Residue replacements in a minibinder against a Nitrospiraceae DUF2493 protein

The target was the DUF2493 domain-containing protein from a Nitrospiraceae bacterium.

Target sequence: MMWYLVSGSRDFPDESLVRETIRRVVQSTDTLLHGGARGVDTWCAEEAKQCGATVLHRPARWETYGRSAGMQRNTDMLKEVVEQADPYHVFLFWDGQSRGTAHMLLMVRKRKLPHTLILPE

Starting binder: MLRLLSIVSEDDVRLFVFKRDGNKLFFFLNSKTGDYSVMDSNNKSHDVSDEDVKEMMKIAKKVVKKLQ

All structures and outcomes here were computed, with each verdict resting on a predicted interface score and none on an assay.

The first variant was F26H, in the binder's third strand. The starting design had no reliable placement on the target, so F26 had no contacts to assign. The variant was predicted to bind worse. It also lacked a settled position, leaving no structural explanation.

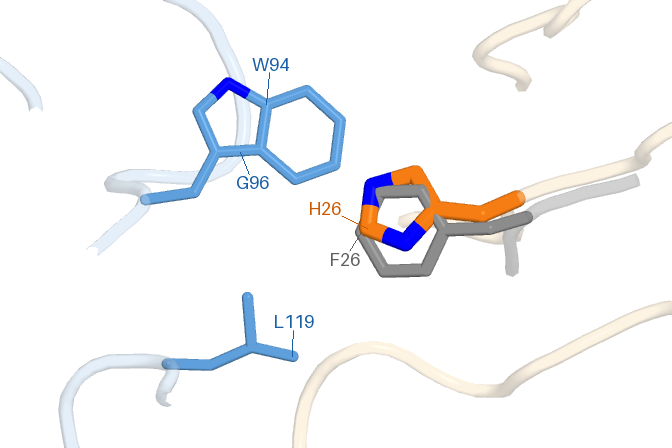
F26H near target W94, G96 and L119, with the old side chain gray, the new one orange and target residues blue. Dashes in these pictures mark polar contacts in a single prediction; some don't hold up in repeat predictions, and the text doesn't count them.

Next, I7W in the first strand was paired with F28Y in the third, again at positions without known partners. This pair was expected to reduce affinity. The binder remained unplaced, and the two effects could not be separated.

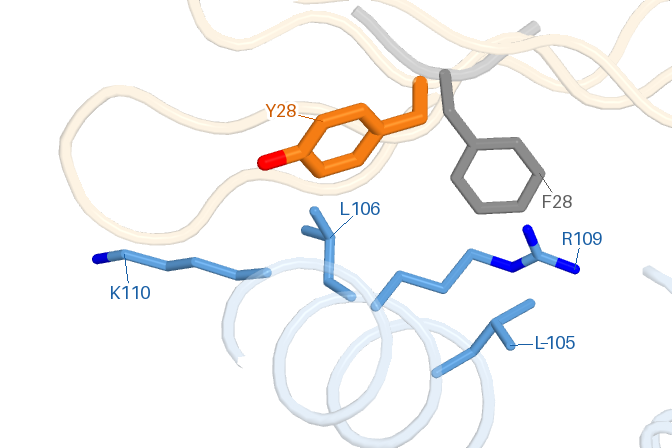
F28Y with target L105, L106, R109 and K110.

R14I and F28W removed a charge from the second strand and enlarged a ring on the third, where neither old residue had defined contacts. The result was inferior by the score. Adding hydrophobic surface in this way produced no convincing complex.

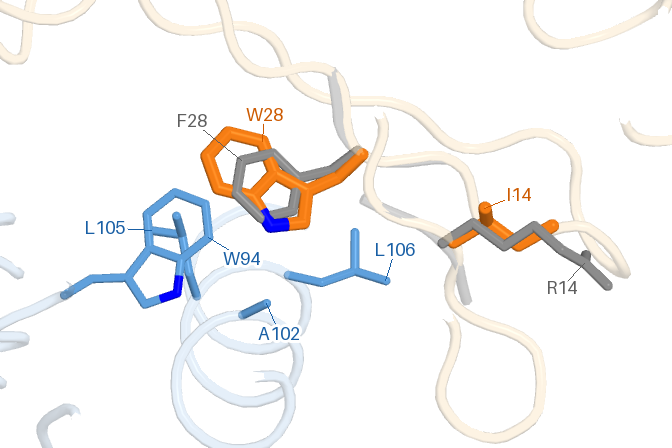
F28W and R14I with target W94, A102, L105 and L106, the old binder overlaid on the new pose.

F28Y was then combined with S9D, which put an acid on the first strand of the still unplaced starting design. Weaker binding was predicted. The docking stayed too uncertain to suggest why.

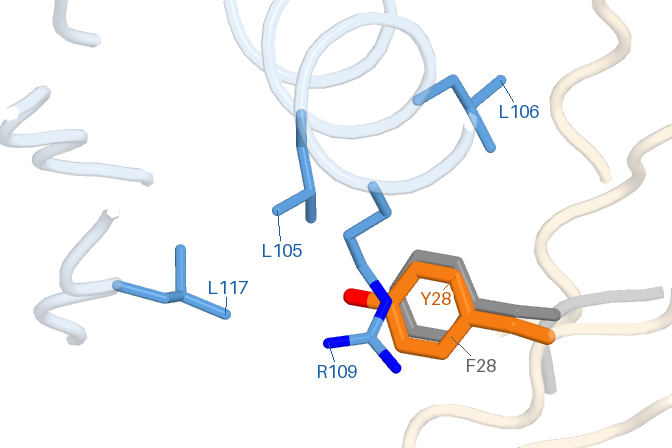
F28Y with target L105, L106, R109 and L117.

V8I and E10R added a little bulk and reversed a charge on the first strand, at positions with no established contacts. This variant was predicted to bind more weakly, and it offered no trustworthy interface to interpret.

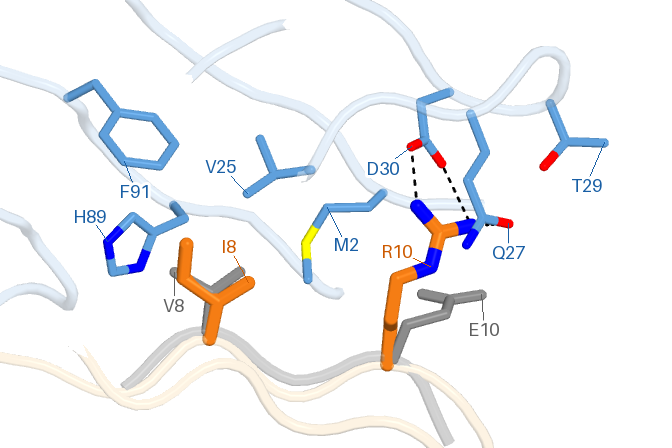
E10R and V8I with target M2, V25, Q27, T29, D30, H89 and F91, the old binder overlaid on the new pose.

E10D shortened the same unassigned glutamate by one carbon while keeping its charge. It was expected to enhance affinity and became the best design so far. The binder now had a definite pose, with D10 hydrogen bonding to target H103 and lying against H103 and L106. The shorter acid probably suited the spacing to this target helix.

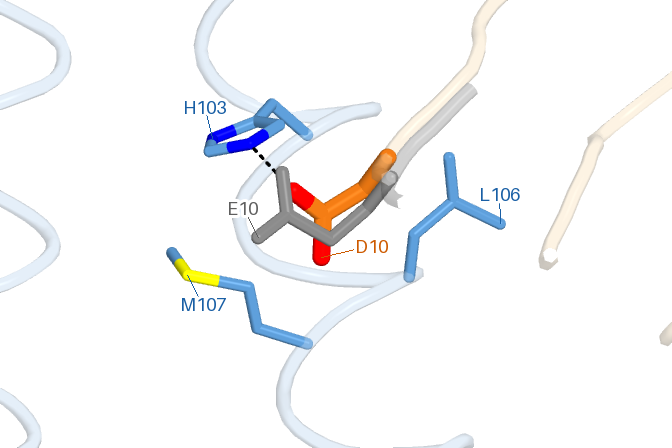
E10D with target H103, L106 and M107.

On that background came F26Y and F28V. Binder F26 had rested on target W94 and G96, and binder F28 on target L105 and R109. The pair was predicted to bind worse, and the pose became uncertain. Either a hydroxyl beside the tryptophan or the loss of a ring against the helix could have been responsible.

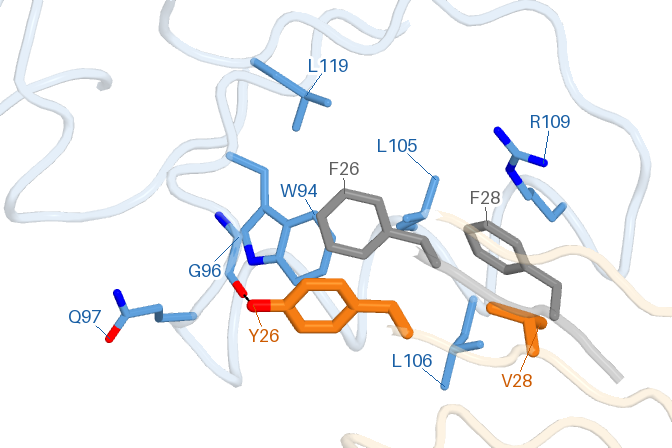
F26Y and F28V with target W94, G96, Q97, L105, L106, R109 and L119.

K24E reversed the charge of a third-strand lysine that only grazed target D95, G96 and Q97. It was expected to reduce affinity. No dependable pose survived, perhaps because the new glutamate repelled target D95.

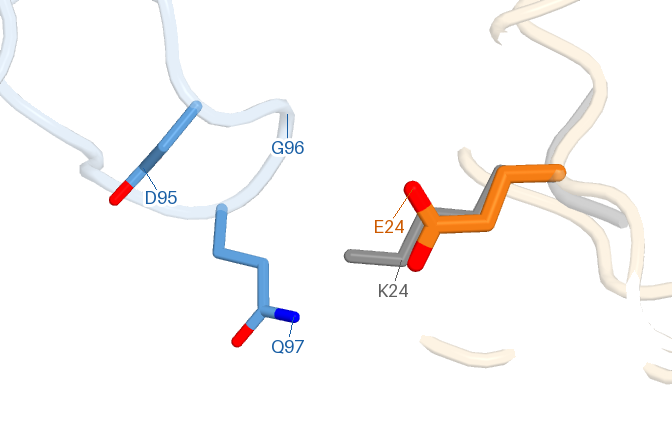
K24E with target D95, G96 and Q97.

S6D and V13S came together. Binder S6, on the first strand, had no consistent partner, while V13, on the second, leaned on target K110. The variant was predicted to bind more tightly, so both replacements were carried forward. D6 formed a salt bridge with target R99, S13 just brushed target L106 and K110, and binder D10 gained a salt bridge to K110. Acids now met positive charges at two points along the helix, a plausible source of the gain, although neither replacement was tested alone.

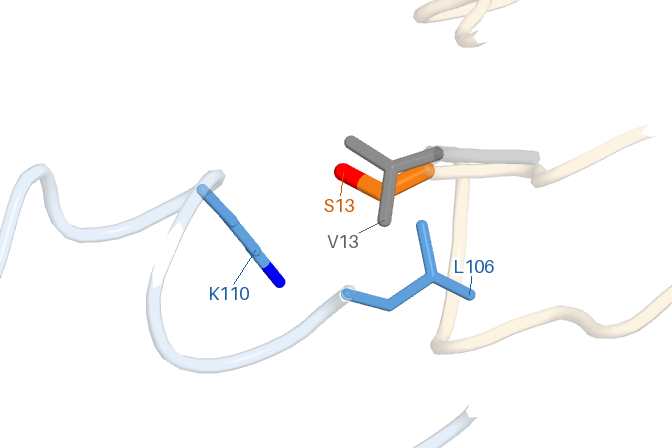
V13S with target L106 and K110.

F26D put a small acid in place of the ring lying on target W94 and G96. Predicted binding was far worse, and the binder lost its defined position. Aspartate offers little nonpolar surface and is costly to shield from water, so it likely could not stand in for a phenyl ring against tryptophan.

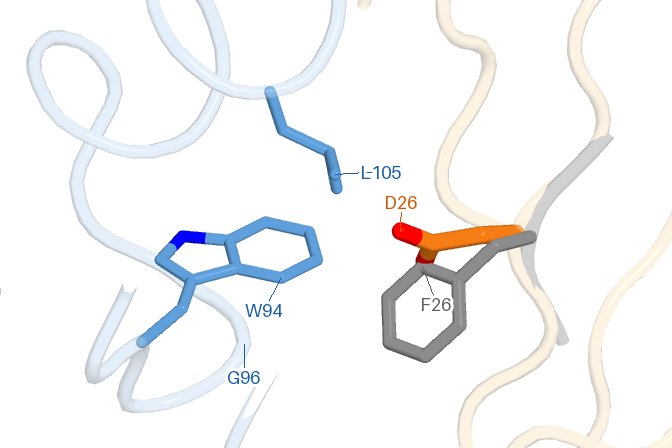
F26D with target W94, G96 and L105, the variant overlaid on the earlier design's pose.

N43M changed a binder loop residue in slight contact with target L117 and L119. Predicted affinity was about the same, and asparagine was kept. Methionine did settle against both leucines, a reasonable chemical match, but the closer packing brought no evident benefit.

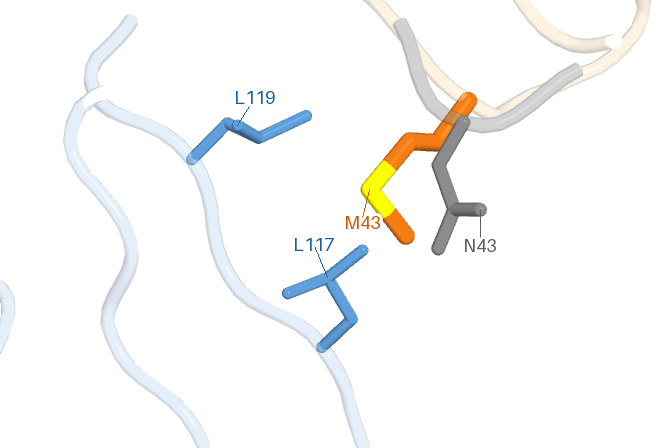
N43M with target L117 and L119.

S13D and R14Y altered neighbors on the second strand. S13 had lightly touched target L106 and K110, and R14 only L106. The variant was essentially level by the score and was not adopted. D13 lay against target K110 and formed a salt bridge with it, but binder D10 lost its own bridge to that lysine, and Y14 stayed peripheral. One ion pair seems simply to have replaced another.

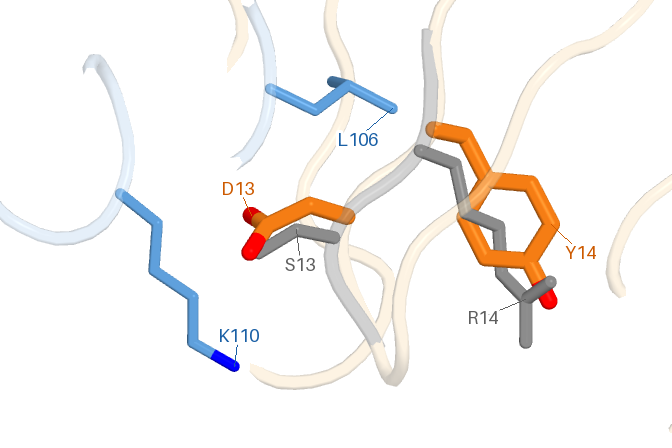
S13D and R14Y with target L106 and K110.

D6V and D10P replaced two first-strand acids. D6 had paired with target R99, while D10 had paired with target K110 and both packed against and hydrogen bonded to H103. This was expected to reduce affinity greatly. No credible pose remained. Neither new side chain could form those polar bonds, and proline may also have distorted the strand, so the loss could not be pinned on one position.

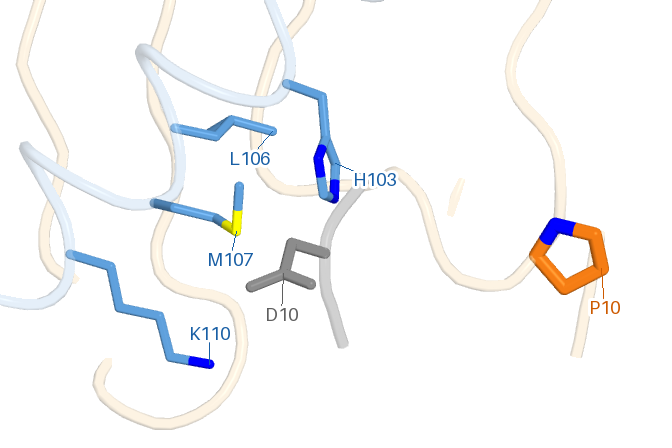
D10P with target H103, L106, M107 and K110, the variant overlaid on the earlier design's pose.

D11P, in a loop, was tried with D40S, in the fourth strand. The old aspartates had only skimmed target K110 and L119, respectively. The pair was predicted to bind worse. P11 made a backbone hydrogen bond to target K110, and S40 stayed in faint contact with L119. However, binder V8 came away from target L106, and binder L15 from both W94 and L106. The lost hydrophobic packing may have outweighed the new bond.

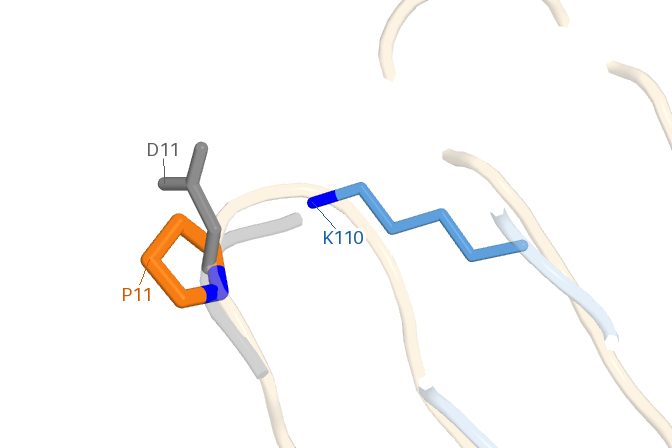
D11P with target K110.

F28L exchanged the ring spanning target L105, L106 and R109 for a smaller, branched side chain. It was inferior by the score. L28 packed only against R109, and the salt bridge from binder D10 to target K110 disappeared. Being hydrophobic was apparently not enough here, as leucine did not cover the same stretch of helix.

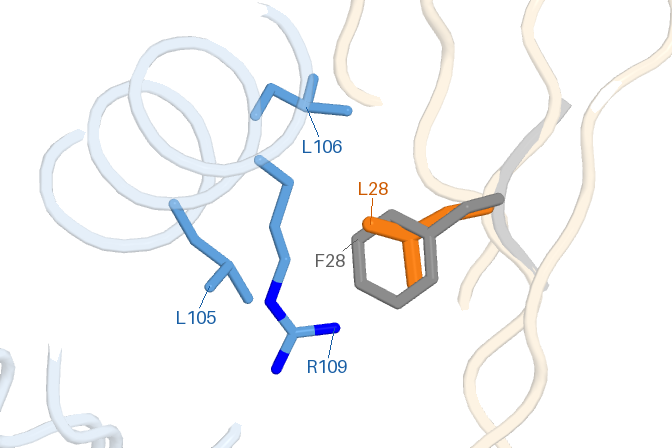
F28L with target L105, L106 and R109.

S13M was then paired with R14Y, again replacing the serine near target L106 and K110 and the arginine near L106. The variant was predicted to bind more weakly. M13 rested on target K110, Y14 hardly reached L106, and binder D10 again lost its bridge to K110. The earlier S13D variant shared R14Y and held level, which suggests that aspartate could make up for the missing ion pair while neutral methionine could not.

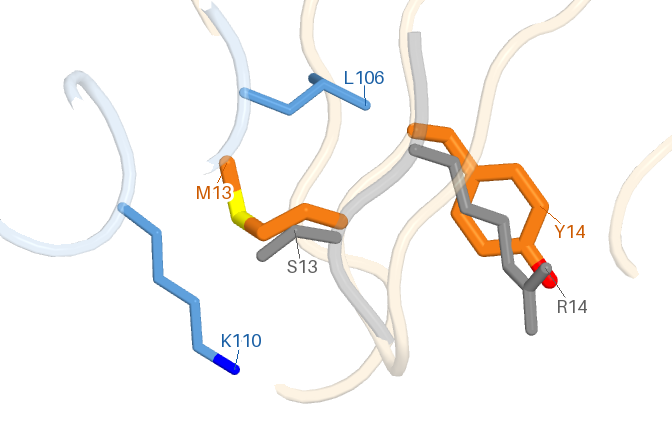
S13M and R14Y with target L106 and K110.

L15W enlarged a second-strand residue that sat against target W94 and L106. Much weaker binding was predicted, and the complex no longer had a clear arrangement. The indole was probably too large for the space that leucine had filled.

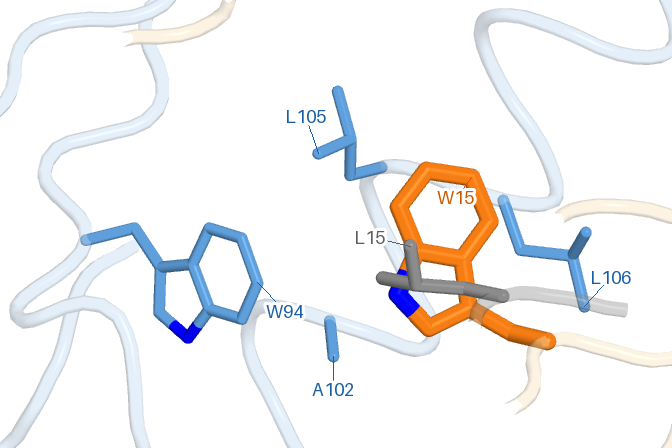
L15W with target W94, A102, L105 and L106.

I7F was combined with F28Y. Binder I7 had no lasting target contact, and F28 lay across target L105, L106 and R109. This variant was predicted to bind far more tightly, and both replacements were kept. F7 made a backbone hydrogen bond to target R99, while Y28 packed against target L106, R109 and K110.

The surrounding contacts shifted too. Binder S13 settled on target K110, binder L15 gave up target W94 and picked up L105, and binder V17 took over on W94. Hydrogen bonds from binder D10 to target H103 and from binder K24 to the backbone of target G96 were lost. Since F7 bonded through its backbone, the gain may reflect better seating of the whole sheet, and neither replacement could be credited alone. F28Y had appeared in two inferior variants of the unplaced starting design, so its value may depend on the residues around it.

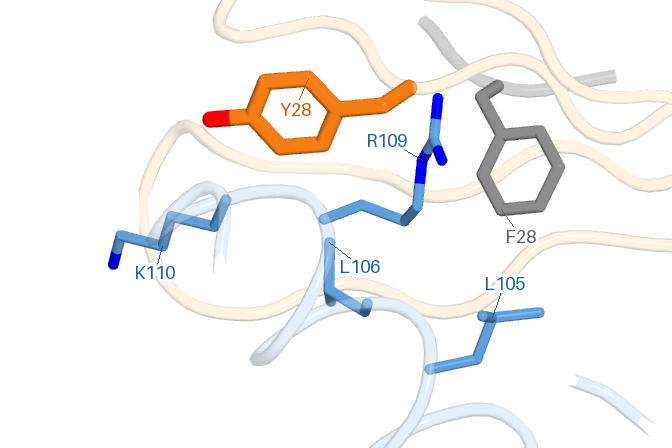
F28Y with target L105, L106, R109 and K110.

That variant was the best overall. It carried S6D, I7F, E10D, V13S and F28Y, had a confidently modelled interface, and was predicted to bind far better than the starting design.

Final binder: MLRLLDFVSDDDSRLFVFKRDGNKLFFYLNSKTGDYSVMDSNNKSHDVSDEDVKEMMKIAKKVVKKLQ

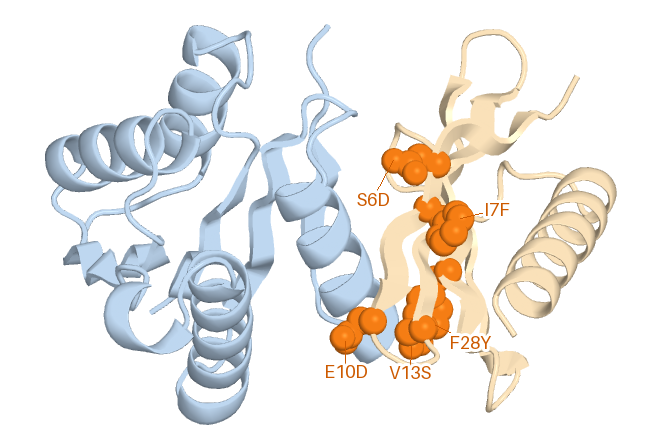
The final complex, with the target pale blue, the binder pale orange and side chains that differ from the start as orange spheres.

For this target, the predictions favor a binder sheet that covers the nonpolar patch formed by target W94, L105, L106, L117 and L119. On the binder, that means phenylalanine at 26, an aromatic ring at 28 and modest aliphatic side chains at 8, 15 and 17, with M39 against target L105, R109 and L117. Phenylalanine at 7 and tyrosine at 28 were favored as a pair.

Around that patch, the predictions favor acids facing the target's positive charges: binder D6 to R99, D10 to K110 and D35 to K112, with a small serine at 13. The final model also had hydrogen bonds from binder S37 and the V38 backbone to target R109, and from binder N43 to the backbone of target L117.

The predictions argue against an acid at binder position 24 or 26, a smaller side chain at 28, tryptophan at 15, and removing the acids at 6 and 10 together. They also suggest that an added contact is worth little if it displaces existing packing or merely takes over an existing salt bridge.